The target was a pyruvate kinase C-terminal domain-containing protein.

Target sequence: MAPSARRWRLHHHQRQEETMADTEVRTVYYDTPGKQHTSRTLALAKQRADDLGISTVRVATTPGATGVIATTQFVDQQVIVITHAAGFREPNSQELTAENREAIEAAGGRILTCQHALGGISRAVREKWGTYAIDEFVAQTLRIFGEGTKVCVEIALMAADAGLVSVGEPCLAIAGTGRGADTAVVLTPVNVKSFFDLRVHEVLAKPRLA

Starting minibinder: DSEEELEELEIEKEVLQQMLRNAVKLARKNAGNPAAQKIILAAAEEIQDDKEEVEDEIEEVEEEDED

Here is the predicted structure of the unmutated complex.
């Protein structure tokens, strides 16, 4: 066998469906980040959840529109919709509207509002003393793969520590750069204490350059 | 290339059509909760608008093909 062993052992048709050890999954890389990709991102995630038999989906939402749309699509999965922490913008405030909350819950979705896994007290430390804590470095490292990727990991940790899902089973996490969704991953969540055991298995969609 | 562009747009249209069907089905299941149904139908309308935009893009690409 030729010296391009990595190429020839796993090979120019090695990624074919005939190899039982390898998985080939199409990834969509969007030219721009943003909410315009929400429908496609949710559809890619739904198809993959069905293909893999995944029973739980986590979706980040801000005013709730993405969460409502997600609950209309993941009819065979438990949908957990994660909001910003109360007080994220103003004391005692929540950006999820009452109307969207009602629609999500009526459709069988579950809502989690909790402190952020990668920004709690460390944000207060930064604001008071101008220094960064370890969880903020973790967040910035994840942002190398995009803001939506960081949020996907963060909401997976939050749902696990809230006791809403079992750790150790693959799930879908869906998020975006701002409003809407432009990022979807398959991951196995962990409790925050075990952060470095978390595995992102597949990226189904993300912005290519942001 | 316009063949690849049309193929991608057709895939997107099919996806949006399925999403629309799912949302309408859920709205019907929520007929007993008019407030929730209204919001679900508004989401379906957004999906329909996205589908119409894709259909318009398909027509534009097809009209630009010469031979």
């Amino acid at each position: 066998m030729a010296p391009s062993a990595r190429r020839w052992r796993l090979h120019h048709h090695q990624r074919q469906e005939e190899t039982m050890a390898d998985t080939e999954v199409r990834t969509v890389y969007y030219d721009t980040p943003g909410k315009q990709h929400t429908s496609r991102t949710l559809a890619l995630a739904k198809q993959r959840a069905d293909d893999l038999g995944i029973s739980t989906v986590r979706v980040a939402t801000t005013p709730g529109a993405t969460g409502v749309i997600a609950t209309t699509q993941f009819v065979d999965q438990q949908v957990i919709v994660i909001t910003h922490a109360a007080g994220f913008r103003e004391p005692n405030s929540q950006e999820l509207t009452a109307e969207n909350r009602e629609a999500i819950e009526a459709a069988g979705g579950r809502i989690l509002t909790c402190q952020h896994a990668l920004g709690g007290i460390s944000r207060a430390v930064r604001e008071k003393w101008g220094t960064y804590a370890i969880d903020e470095f973790v967040a910035q490292t994840l942002r190398i793969f995009g803001e939506g990727t960081k949020v996907c990991v963060e909401i997976a940790l939050m749902a696990a520590d809230a006791g809403l899902v079992s750790v150790g089973e693959p799930c879908l996490a869906i998020a975006g750069t701002g409003r809407g969704a432009d990022t979807a991953v398959v991951l196995t969540p962990v409790n925050v204490k075990s952060f470095f055991d978390l595995r992102v298995h597949e990226v189904l969609a993300k912005p290519r350059l942001a | 290339d316009s063949e690849e562009e049309l193929e991608e747009l057709e895939i997107e249209k099919e996806v949006l059509q399925q999403m629309l069907r799912n949302a309408v089905k859920l709205a019907r299941k929520n007929a007993g909760n008019p407030a929730a149904q209204k919001i679900i139908l508004a989401a379906a309308e957004e999906i329909q608008d996205d589908k119409e935009e894709v259909e318009d893009e398909i027509e534009e690409v097809e009209e630009e093909d010469e031979d």

Every structure and outcome here was computed, with each mutation judged from a predicted interface rather than measured.

We begin with the binder's N33→S, which gave a predicted loss. This loop residue had only grazed the target's E102 and A106. The variant could not be placed reliably, and such faint contacts do not explain why.

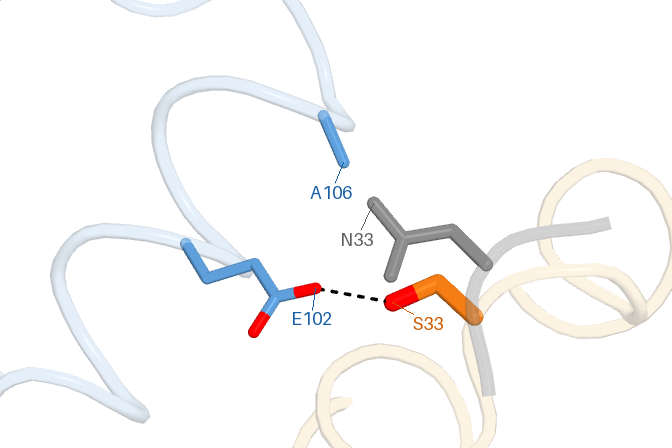
N33→S near the target's E102 and A106, with the old side chain gray, the new one orange and target residues blue. Here and below, any dashes link polar atoms that lie close in one sampled model; the discussion ignores those that don't recur across predictions.

M19→L, in the binder's first helix, was predicted to diminish binding. Methionine had rested against the target's S39, A43 and Q73, with a backbone hydrogen bond to Q73. Leucine left the pose uncertain; though also hydrophobic, it is shorter and branched, and perhaps fitted less well.

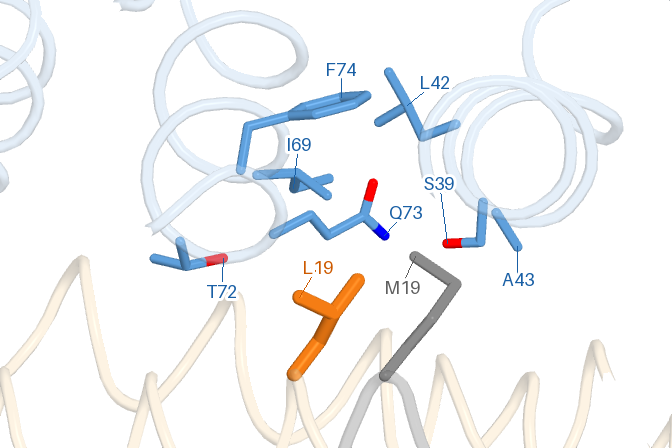
M19→L among target residues including S39, A43 and Q73.

One turn along, N22→S reduced predicted binding. Asparagine had hydrogen-bonded to the target's Q73. No dependable pose emerged with serine, which may be too short to keep that bond.

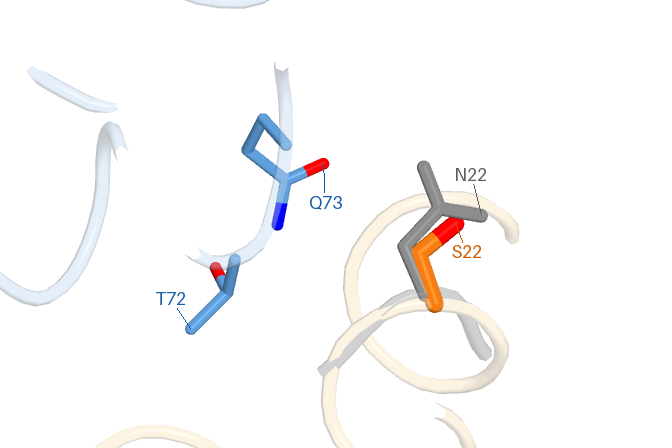
N22→S, laid onto the parent's pose, beside the target's T72 and Q73.

With L16→S, the binder was predicted to bind more weakly. Leucine had only brushed the target's S39, yet the variant's placement was unclear. Serine suits helices less well, so the cost may have arisen within the binder.

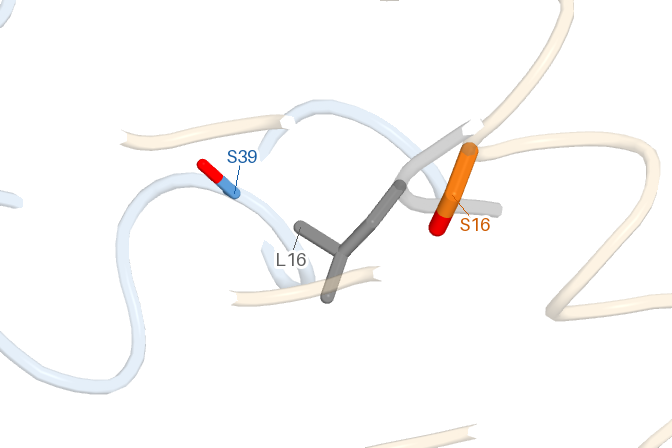
L16→S beside the target's S39.

Round five, I11→T in the first helix, brought a predicted gain. Neither residue made lasting contact with the target, so the contacts offer no explanation. T11 was carried forward in the parent sequence.

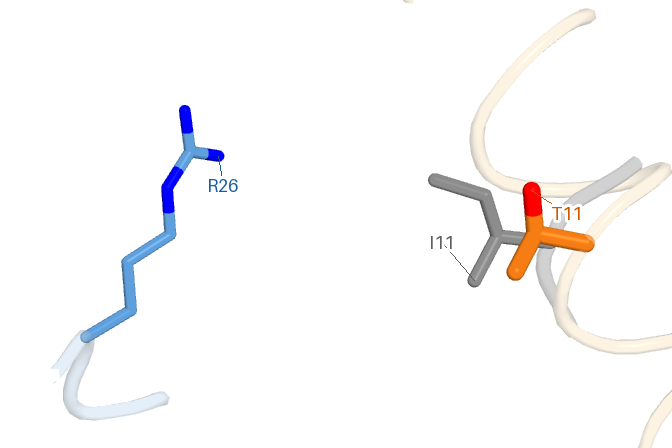
I11→T with the target's R26.

In the second helix, A36→L came out as a predicted loss. Alanine had lightly touched the target's A103 and A106. Leucine yielded no trustworthy pose, possibly because the spot suited a smaller side chain.

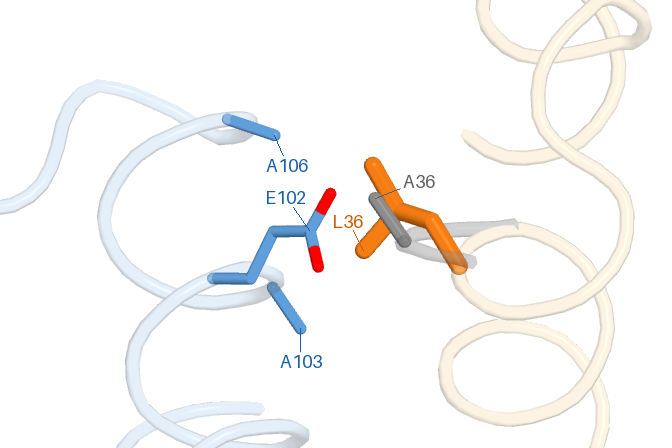
A36→L near the target's E102, A103 and A106.

M19→Q was predicted to diminish binding sharply. Where methionine had met the target's S39, A43 and Q73, glutamine gave no settled arrangement. Glutamine has similar length but a polar tip. Taken with leucine, this suggests the site needed both methionine's flexible reach and its hydrophobicity.

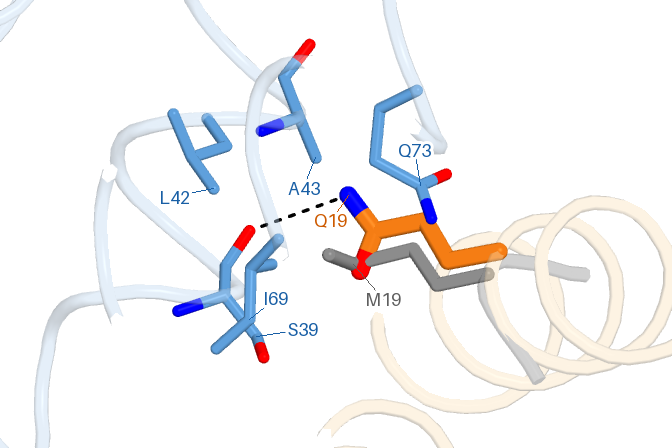
M19→Q among the target's S39, L42, A43, I69 and Q73.

N22→L produced a large predicted loss, again with an uncertain pose. Leucine is roughly asparagine's size but cannot make its side-chain hydrogen bond to the target's Q73. Considering serine too, the position probably wanted a polar group at the right distance.

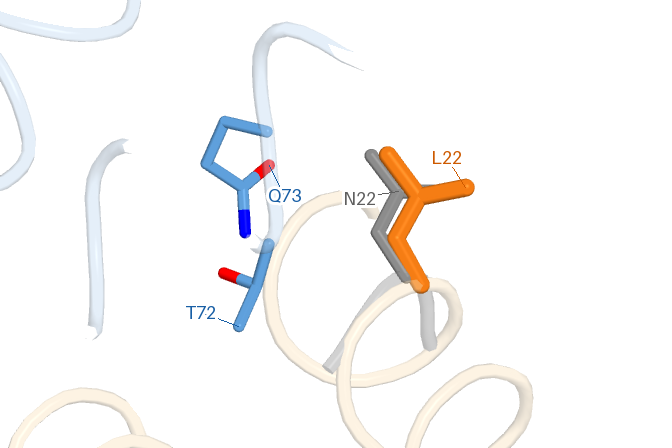
N22→L, laid onto the parent's pose, with the target's T72 and Q73.

Round nine, L26→A, was predicted to boost binding greatly. Late in the first helix, leucine had leaned on the target's T72 and A107. Alanine kept only T72, and the binder's A23 lost its own contact with that residue. Perhaps trimming the side chain let the helices settle more comfortably against the target. A26 joined the parent sequence.

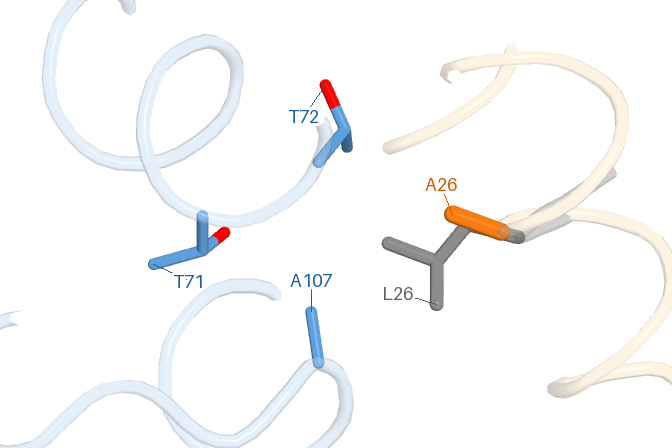
L26→A beside the target's T71, T72 and A107.

With E8→W, predicted binding was improved. The glutamate, near the start of the first helix, had formed a salt bridge with the target's R26 in the starting design, but by now had no stable partner. Tryptophan lay against the target's R26 and L44, plausibly because a broad aromatic ring suits both arginine and leucine.

The pose also moved. The binder's E5 paired with R26, while T11 reached the target's Q47 and V15 its A43. Meanwhile the binder's M19, N33 and I39 gave up contacts with S39, E102 and E99, respectively. The gain may reflect this whole rearrangement, and W8 was kept.

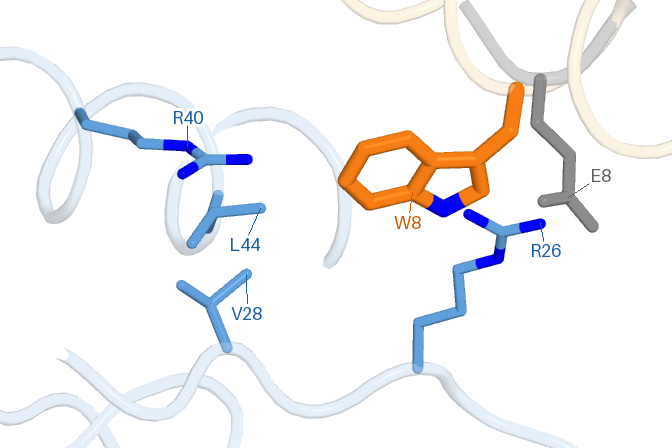
E8→W, with the old binder laid onto the new pose, near the target's R26, V28, R40 and L44.

V15→E was predicted to bind more weakly. Valine had nestled against the target's A43 and Q47, whereas glutamate merely skimmed its A43 and L44. The binder shifted, adding contacts with the target's R40 and S39 but losing the E5 salt bridge and the packing of T11 on Q47 and M19 on L42. A charge probably suited this snug spot less well than a small hydrophobic group.

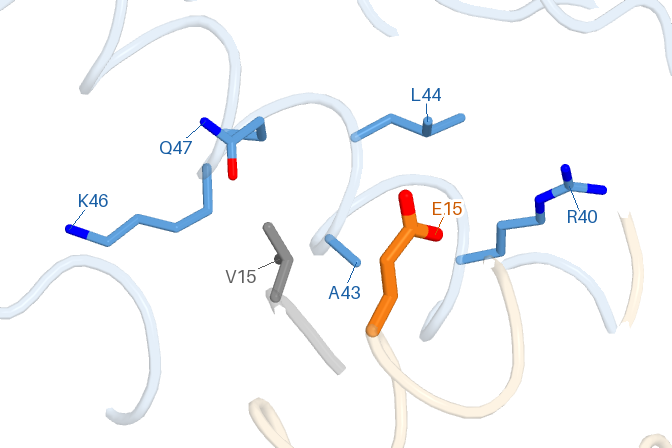
V15→E among the target's R40, A43, L44, K46 and Q47.

Mutating the binder's own alanine in the second helix, A43→R, caused a large predicted loss. Its methyl group had sat against the target's I69. Arginine left no reliable pose, probably being too long and too charged for that close hydrophobic contact.

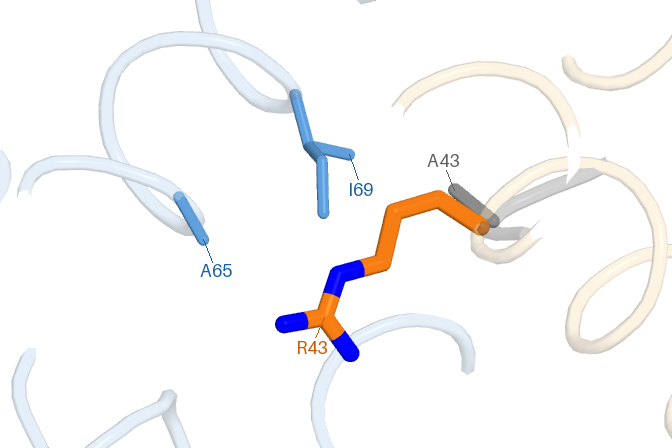
The binder's A43→R, laid onto the parent's pose, with the target's A65 and I69.

I40→Y greatly reduced predicted binding. Isoleucine had packed against the target's V68 and T72. Tyrosine kept both and also reached A103 and A107, hydrogen-bonding to their backbone. But the pose changed: the binder's N33 traded its bond to the E99 backbone for one to E102, I39 picked up E99 and A103, and T11 and V15 left Q47. The ring may have pulled the binder out of register, so extra local contacts were no guide to the outcome.

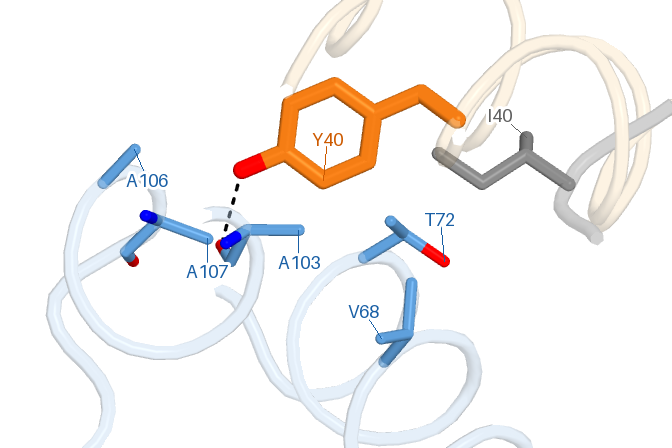
I40→Y among the target's V68, T72, A103, A106 and A107.

After E64→W, predicted binding was essentially unchanged. Near the binder's C-terminus, neither side chain engaged the target consistently, although the binder's E46 lost a hydrogen bond to S39. The parent sequence stayed as it was.

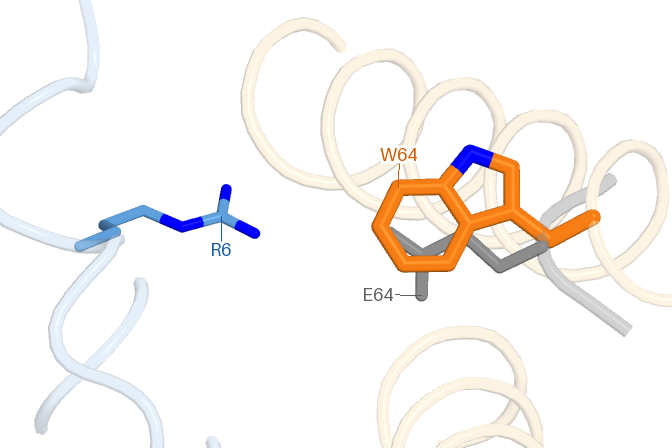
E64→W with the target's R6.

A36→L, now made on the updated parent sequence, gave a large predicted loss. Alanine had been just touching the target's V68, N100 and A103. Leucine pressed against E102 and A103, and the binder moved, gaining contacts with R40, S39 and E99 but losing the salt bridge to R26 and its packing on Q47. The added bulk seems to have disturbed the far end of the interface.

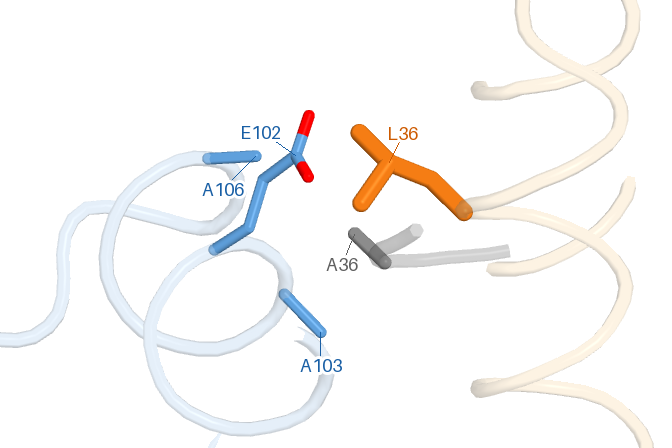
A36→L, with the old binder laid onto the new pose, near the target's E102, A103 and A106.

A36→G was predicted to diminish binding substantially. Of alanine's light contacts, glycine retained only the target's V68. Glycine also tends to loosen helices. Alongside leucine, this suggests that alanine supported the helix and filled a small space without crowding it.

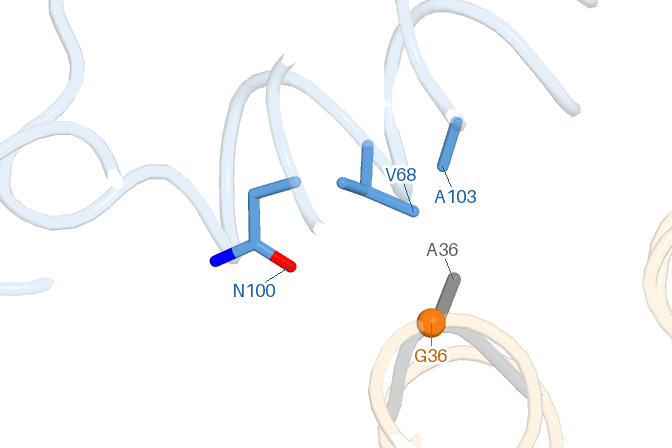
A36→G near the target's V68, N100 and A103.

The best design overall combined E8→W, I11→T and L26→A. It had a confidently modelled interface and was predicted to bind much more tightly than the starting design.

Final sequence: DSEEELEWLETEKEVLQQMLRNAVKAARKNAGNPAAQKIILAAAEEIQDDKEEVEDEIEEVEEEDED

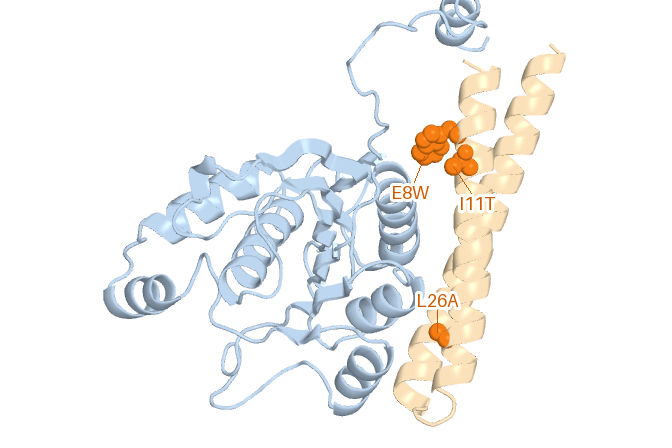
The final complex, with the target pale blue, the binder pale orange and the mutated side chains as orange spheres.

So what did this target want? Along the binder's first helix, the predictions favored an aromatic ring at position 8 against the target's R26 and L44, compact hydrophobic valine at 15 against its A43 and Q47, and methionine at 19 against its L42, A43 and Q73. They also favored asparagine at 22 for the hydrogen bond to Q73, and small alanine at 26 beside T72. Threonine at 11 ended up against Q47, while the binder's E5 and E12 formed salt bridges with R26 and R40, though neither glutamate was tested by mutation.

On the second helix, the binder's I39, I40 and A43 covered the target's largely hydrophobic patch of A65, V68, I69 and T72, with alanine preferred at 36. Around the edges, the binder's N33 and A35 met E99, and E46 met S39.

The predictions argued against charge at binder positions 15 and 43, extra bulk at 26, 36, 40 and 43, glycine at 36, serine at 16 or 33, and the replacements tried for M19 and N22. Above all, they favored side chains sized to let both helices sit on the target together, even when a larger residue offered more contacts.